Target, the RRM domain of RNA-binding protein 44 from Danio rerio: SLLCITCLPGNITEHEVLLWFEKYNPTNVCISAFSNNTRAAIVYLKSYIDAKAAVEDLNGRSLQGHAVQVVHLSG

Starting nanobody, numbered sequentially along the chain: EVQLQASGGGLVQPGGSLRLSCAASGITLSDYILSWYRQAPGKQREVVATIYFKDFILYQDSVEGRFTISRDMAKNTVYLQMNSLKPEDTAVYFCNALKIGDEKEDYWGQGTQVTVSS

Backbone model:
Amino acid sequence: SLLCITCLPGNITEHEVLLWFEKYNPTNVCISAFSNNTRAAIVYLKSYIDAKAAVEDLNGRSLQGHAVQVVHLSG
Amino acid sequence: EVQLQASGGGLVQPGGSLRLSCAASGITLSDYILSWYRQAPGKQREVVATIYFKDFILYQDSVEGRFTISRDMAKNTVYLQMNSLKPEDTAVYFCNALKIGDEKEDYWGQGTQVTVSS
């Protein structure tokens, strides 16, 4: 399962994204800079159950003052 | 053998338009996240537009409303329509196909030069 995360802080690192998703067992991440102030990330999770739980837990949560969006991609 | 062949660059006046094409062989683009990147002289490569699964699309702030990423699955080709071009859009443009799982599969096309100058 792939998740797309948007509105991440502009200085976010791959390590920080992996830590934020830690309890959902992420195995890979890729960060993209579509703006100067925010980042987008793709996070891969082996488990569909973990991916669904991650979206319900983290979508809309604040990270370093940014309201983060989490979208489930099927891919 | 996987190949991404980018074309369509050139010299254009400010306000003009160009359409970039990236034809793929050796992979089926529907399985990949597709992006256009650009690199201006002395600058780092930066993402311009990405088309994800279910046609979820993100654009760099500076190009939103002016550029359109699209794909044609019958032609196994991804496009970037560039309208209202500005001198700051001058760069080499690269297409990218990414498949991410436990491992990353990351393919890049050769660049095509876009120059916006009066």

All structures and binding outcomes here are computed predictions, and none comes from an assay.

## Step 1

Upon Lys54→Asn/Ile100→Leu/Asp102→Lys, the complex is predicted to form less readily than with the starting design, which stays the reference. In CDR2, Asn54 adds a hydrogen bond to the backbone of target Leu73. In CDR3, Leu100 keeps isoleucine's contacts with target Leu2, Asn28, Val29 and Ile42 and adds Tyr44. Lys102, however, trades a salt bridge with target Lys46 for a like charge nearby, the likeliest liability of the three.

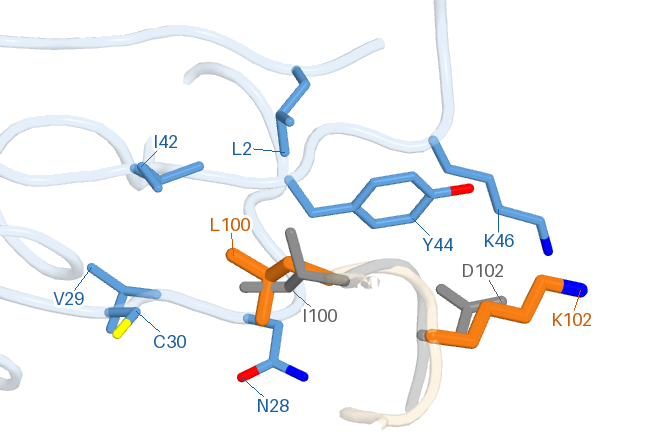
Ile100→Leu/Asp102→Lys near target Asn28, Ile42 and Lys46, with old side chains gray, new ones orange and target residues blue. These views use one predicted model apiece and draw its polar contacts as dashes; some don't hold up in repeat predictions, and the text doesn't count them.

## Step 2

Engineered into the reference, Tyr52→Asp/Phe56→Leu/Leu98→Pro greatly loosens predicted binding, and the model cannot place the binder reliably. In the reference, CDR2's Tyr52 rests against target Ile42 and Leu73, and Phe56 against Cys4 and Leu73. Aspartate would bring charge to this nonpolar patch, while proline could distort CDR3.

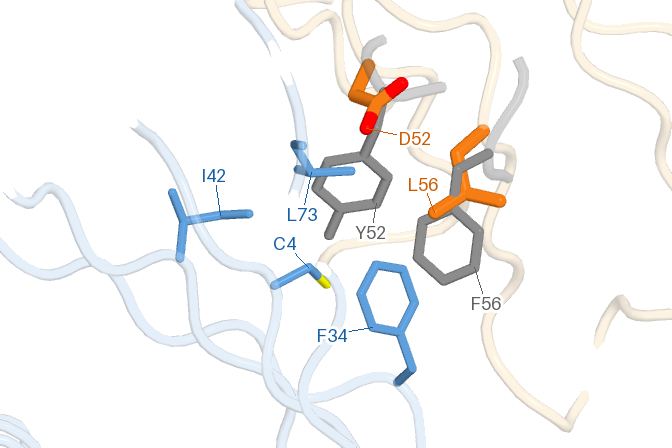
Tyr52→Asp/Phe56→Leu laid onto the reference pose, by target Cys4, Ile42 and Leu73.

## Step 3

For Leu98→Gly/Ile100→Leu/Glu103→Arg, all in CDR3, the computed binding call is much weakened. Leu100 again reaches target Tyr44, Gly98 gives up a faint contact with Cys30, and position 103 still only grazes Asn28. Binder Ile33 and Asp102 stop packing against target Ile42 and Lys46, respectively. Glycine may loosen the loop, but no replacement is isolated.

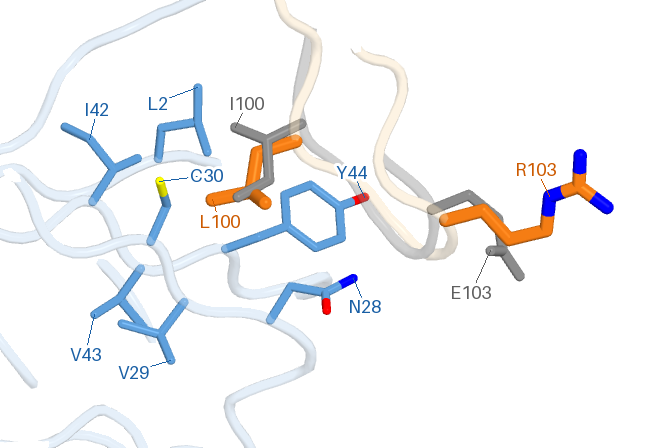
Ile100→Leu/Glu103→Arg with target Leu2, Asn28, Ile42 and Tyr44.

## Step 4

Upon Lys54→Ser/Ile100→Asn/Lys104→Thr, the modelled complex forms far less readily and has no dependable geometry. Lys54 has no lasting contact to lose, whereas Lys104 lies along target Asn28 and hydrogen-bonds to the Val29 backbone. Polar Asn100 is a plausible culprit, since it would face the greasy target side chains Leu2 and Ile42.

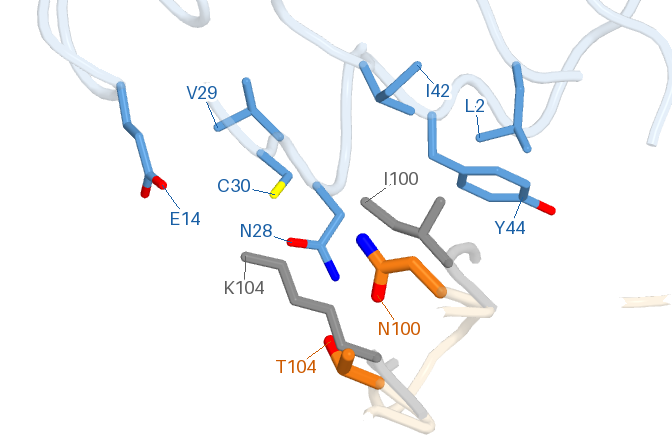
Ile100→Asn/Lys104→Thr superposed on the reference pose, near target Leu2, Asn28, Val29 and Ile42.

## Step 5

Introduced alone, Asp102→Ser loosens predicted binding. Aspartate makes a salt bridge with target Lys46 and a backbone hydrogen bond to Asn28; the short, neutral serine only brushes this area. Binder Ile100 and Lys104 also lose some packing, which suggests the acid helps seat the surrounding loop.

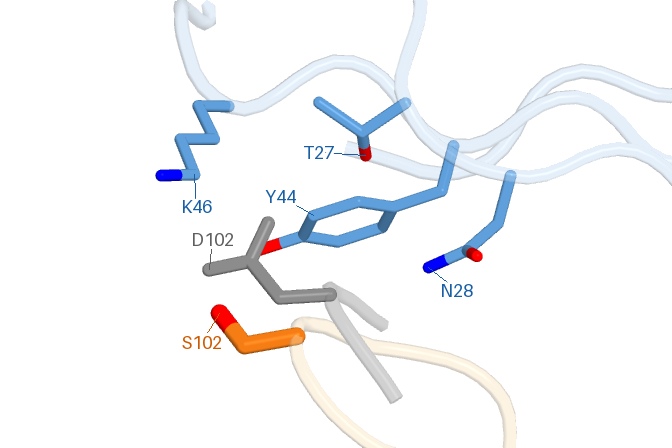
Asp102→Ser beside target Thr27, Asn28, Tyr44 and Lys46.

## Step 6

For Gly101→Thr, the predicted binding call is improved, and this design becomes the reference. The CDR3 residue keeps its backbone hydrogen bond to target Asn28 and now has a side chain to lay against Tyr44. That small added surface probably helps, and a β-branched residue may also steady the loop.

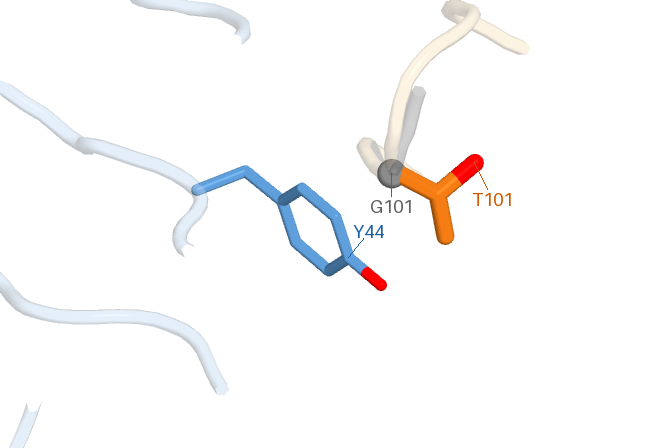
Gly101→Thr next to target Tyr44.

## Step 7

Upon Tyr52→Leu/Leu98→Ile/Lys104→Arg, the complex is expected to form far less readily, and the binder's placement becomes uncertain. The replacements at 98 and 104 preserve chemical character. Leu52 stays hydrophobic but lacks the broad ring that covers target Ile42 and Leu73, so shape may matter there, though this combination cannot prove it.

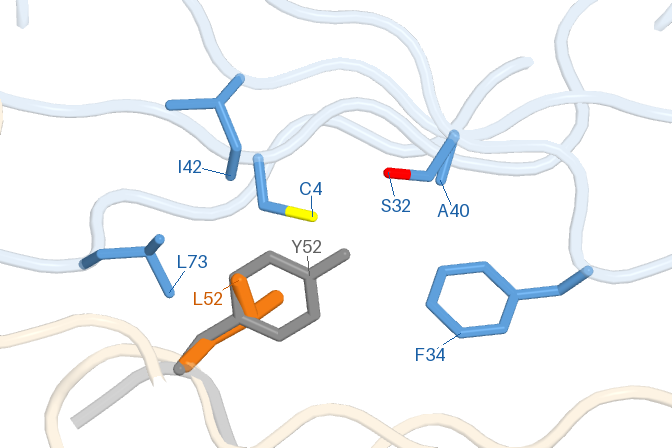
Tyr52→Leu overlaid on the reference pose, among target Cys4, Phe34, Ile42 and Leu73.

## Step 8

Built into the reference, Phe56→Trp/Asp102→Ser/Lys104→Leu sharply loosens modelled binding, and the binder shifts on the target. Position 56 leaves target Cys4 and Leu73 for Val29 and Cys30. Ser102 loses the links to target Thr27, Asn28 and Lys46, Leu104 loses its bond to Val29, and Ile100 lets go of Asn28 and Val29. A bulkier ring and a missing acid could both encourage the move.

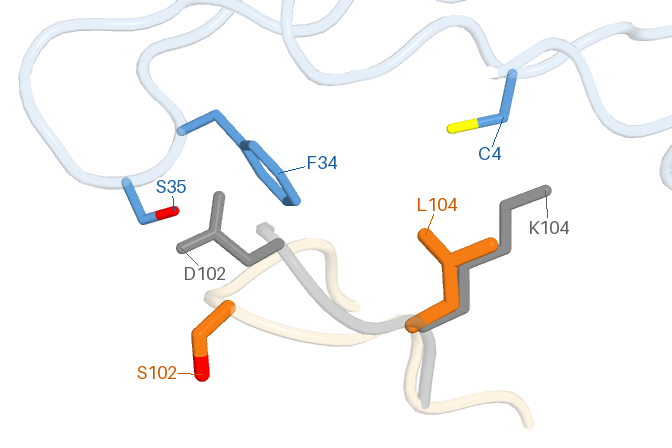
Asp102→Ser/Lys104→Leu, with the old binder laid onto the new pose, near target Cys4, Phe34 and Ser35.

## Step 9

For Thr101→Tyr, the computed binding call is much weakened. Tyrosine keeps both the backbone bond to target Asn28 and the contact with Tyr44, and binder Leu98 even gains packing against target Cys30. The contacts do not explain the drop; perhaps the position suits only a compact side chain.

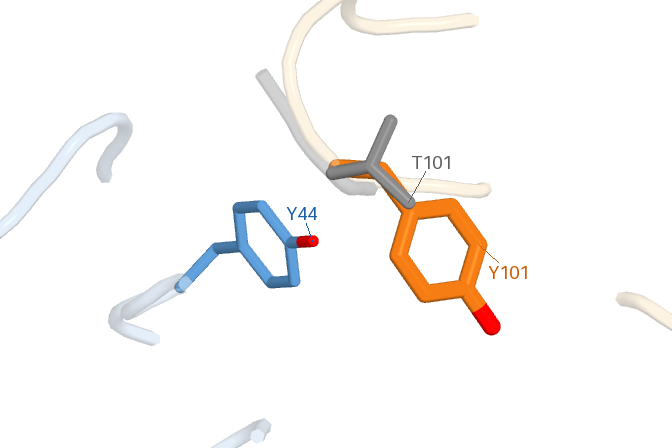
Thr101→Tyr alongside target Tyr44.

## Step 10

Upon Tyr59→Ser, the complex is predicted to form about as readily, and the reference is kept. Either side chain at this CDR2 position makes only glancing contact with target Phe34, so the ring seems to contribute little.

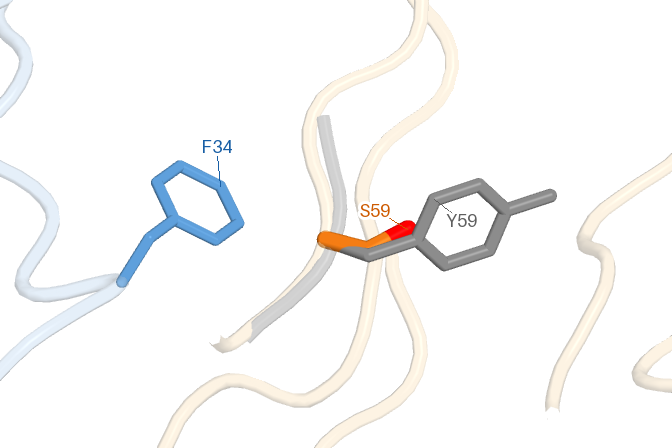
Tyr59→Ser near target Phe34.

## Step 11

Placed in the reference, Asp102→Gln loosens predicted binding. Glutamine keeps the backbone bond to target Asn28 and lies against Tyr44 and Lys46, but loses the salt bridge and a hydrogen bond to Thr27. Together with serine, this suggests that a neutral polar group cannot stand in for the negative charge.

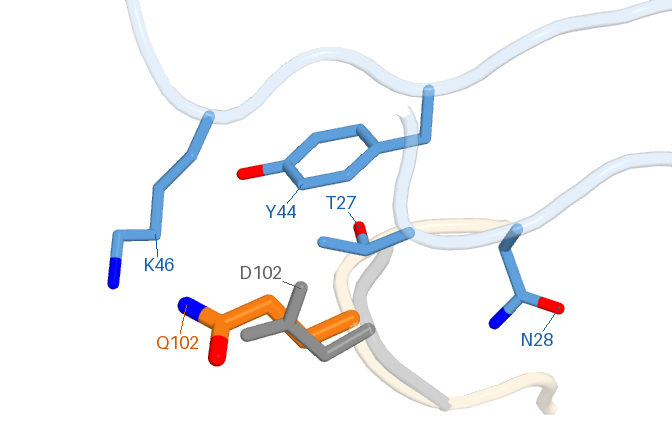
Asp102→Gln with target Thr27, Asn28, Tyr44 and Lys46.

## Step 12

For Tyr52→Phe/Phe53→His/Glu103→Tyr, the modelled binding call is much weakened, with no trustworthy arrangement of the complex. Phe52 keeps the ring but drops the hydroxyl. His53 adds polarity where CDR2 meets target Leu2, Leu73 and Ser74, and Tyr103 adds bulk at the fringe by Asn28. Their effects cannot be separated.

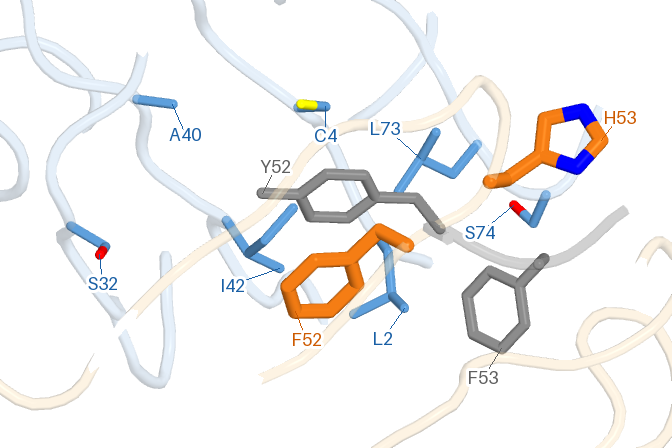
Tyr52→Phe/Phe53→His by target Leu2, Ile42, Leu73 and Ser74.

## Step 13

Upon Phe53→Trp/Phe56→Leu/Glu103→Asp, the computed complex forms about as readily, so the reference stands. Trp53 extends to target Gly75, and binder Asp55 gains contact with Leu73 and hydrogen bonds to Ser74. Meanwhile Leu56 keeps target Cys4 but loses Leu73, binder Lys104 disengages, and position 103 stays peripheral. Gains and losses may cancel.

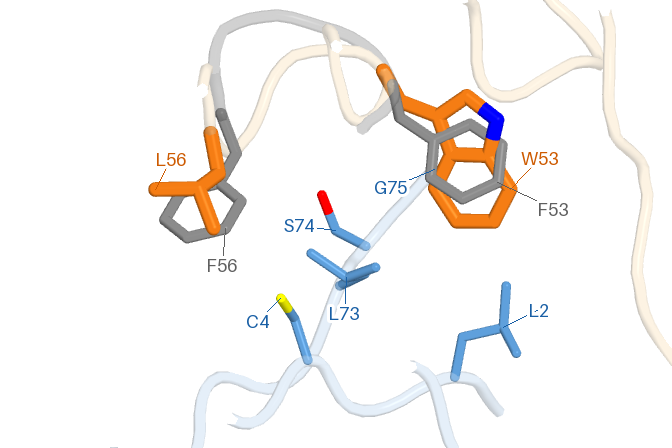
Phe53→Trp/Phe56→Leu against target Leu2, Cys4, Leu73, Ser74 and Gly75.

## Step 14

Engineered in by itself, Leu58→Ser greatly loosens predicted binding and leaves the docking unresolved. In the reference, this CDR2 leucine joins binder Val47 and Thr50 around the ring of target Phe34. A small polar side chain presumably leaves that ring poorly covered.

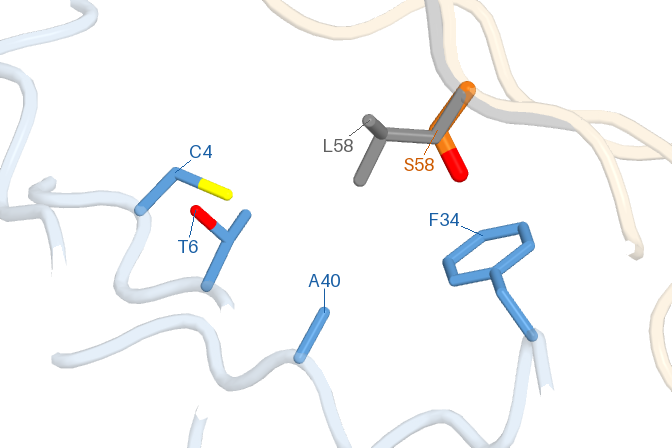
Leu58→Ser set onto the reference pose, near target Thr6 and Phe34.

## Step 15

For Tyr59→Phe/Ile100→Leu/Asp102→Glu, the predicted binding call is improved, and all three replacements enter the reference. Phe59 still just skims target Phe34, and Leu100 covers the same residues as isoleucine. Glu102 keeps the backbone bond to target Asn28 and lies along Tyr44 and Lys46, much as glutamine does but with a negative charge.

The bond to target Thr27 and binder Lys104's firm contacts are lost, and no salt bridge shows in this model. A longer acid near target Lys46 may help, but the credit cannot be assigned.

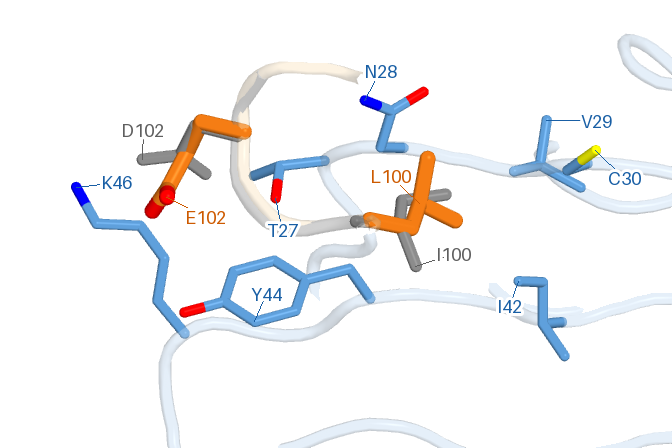
Ile100→Leu/Asp102→Glu with target Asn28, Ile42, Tyr44 and Lys46.

## Step 16

Upon Phe53→Leu/Phe59→Ile/Leu100→Val, the complex is expected to form less readily. Leu53 only brushes target Leu2 and Ser74, where phenylalanine sits firmly, and the shorter Val100 no longer reaches Val29. Ile59 remains marginal. Binder Gln60 gains target Phe34 and Lys104 re-engages, but this apparently does not offset the thinner packing.

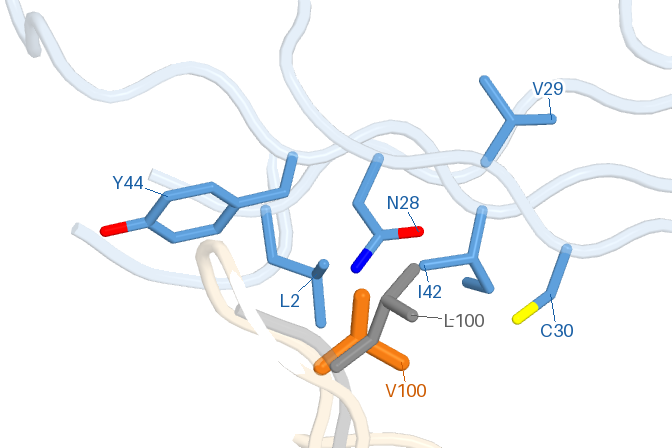
Leu100→Val among target Leu2, Asn28, Val29 and Ile42.

## Step 17

Added to the reference, Leu34→Gly/Phe53→His/Glu103→Thr tightens predicted binding, and all three are carried forward. His53 lies against target Leu73 and Ser74 instead of Leu2 and Ser74, a partly polar edge that may suit its ring. Binder position 34, in CDR1, has no stable target contact either way, and Thr103 only grazes Asn28. The contacts do not settle the source of the gain, but they show that His53, also present in step 12, can be accommodated.

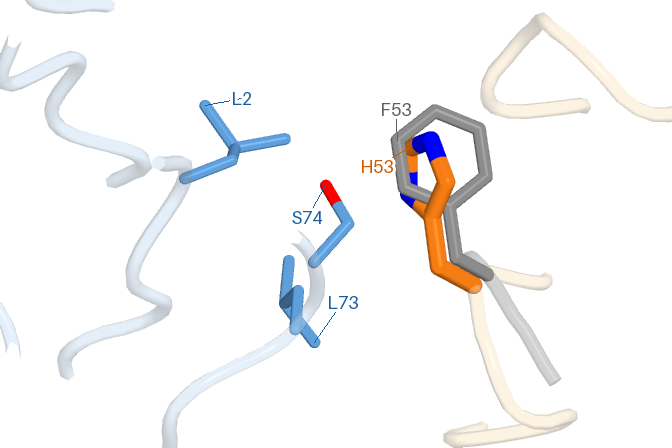
Phe53→His beside target Leu2, Leu73 and Ser74.

## Step 18

For Tyr52→Ser/Thr103→Ser/Lys104→Met, the computed binding call is much weakened, and the model finds no reliable fit. Positions 103 and 104 have only faint contacts in the reference, whereas Tyr52 spans target Cys4, Ile42 and Leu73. Removing that ring is the likeliest cause.

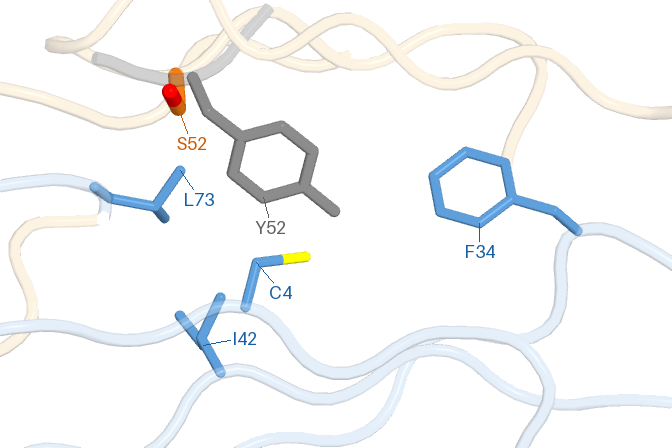
Tyr52→Ser mapped onto the reference pose, facing target Cys4, Phe34, Ile42 and Leu73.

## The resulting design

The best design overall is the one from step 17: EVQLQASGGGLVQPGGSLRLSCAASGITLSDYIGSWYRQAPGKQREVVATIYHKDFILFQDSVEGRFTISRDMAKNTVYLQMNSLKPEDTAVYFCNALKLTETKEDYWGQGTQVTVSS

It carries Leu34→Gly/Phe53→His/Tyr59→Phe/Ile100→Leu/Gly101→Thr/Asp102→Glu/Glu103→Thr and is predicted to bind far better than the start. Its interface is modelled with confidence and includes a salt bridge between Glu102 and target Lys46.

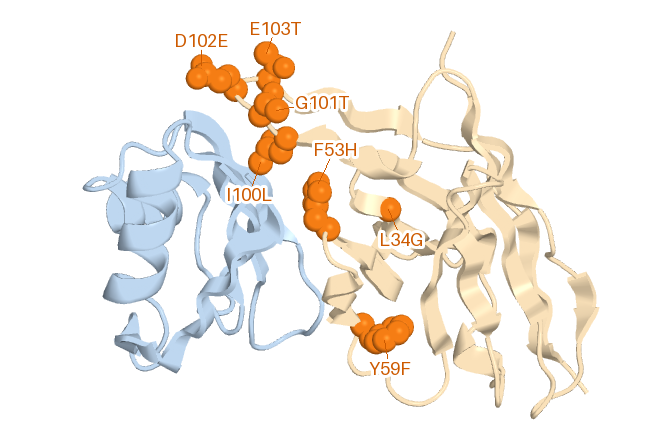
The whole final complex, with the target pale blue, the binder pale orange and side chains that differ from the start as orange spheres.

## What this target wants

The predictions favor hydrophobic cover for the target's strands and its Phe34 loop. Binder Tyr52 lies over target Cys4, Ile42 and Leu73, flanked by Phe56, with Ile33 also on Ile42. Every variant lacking Tyr52 fares far worse, although each carries other replacements too. Binder Leu58, Val47 and Thr50 surround target Phe34, while Asp61 pairs with its backbone. At the edge, position 53 appears to prefer a ring, whether histidine, phenylalanine or tryptophan.

In CDR3, the models favor leucine or isoleucine at 100, a compact threonine at 101 and an acid at 102 facing target Lys46, with the backbones of 101 and 102 bonded to target Asn28. Position 59 tolerates change, and the contacts of Lys104 seem dispensable.

The predictions argue against serine at 58, a large aromatic at 101 and a neutral residue at 102. Less directly, from combined replacements, they also argue against a positive charge at 102, a shorter or polar side chain at 100 and any departure from tyrosine at 52.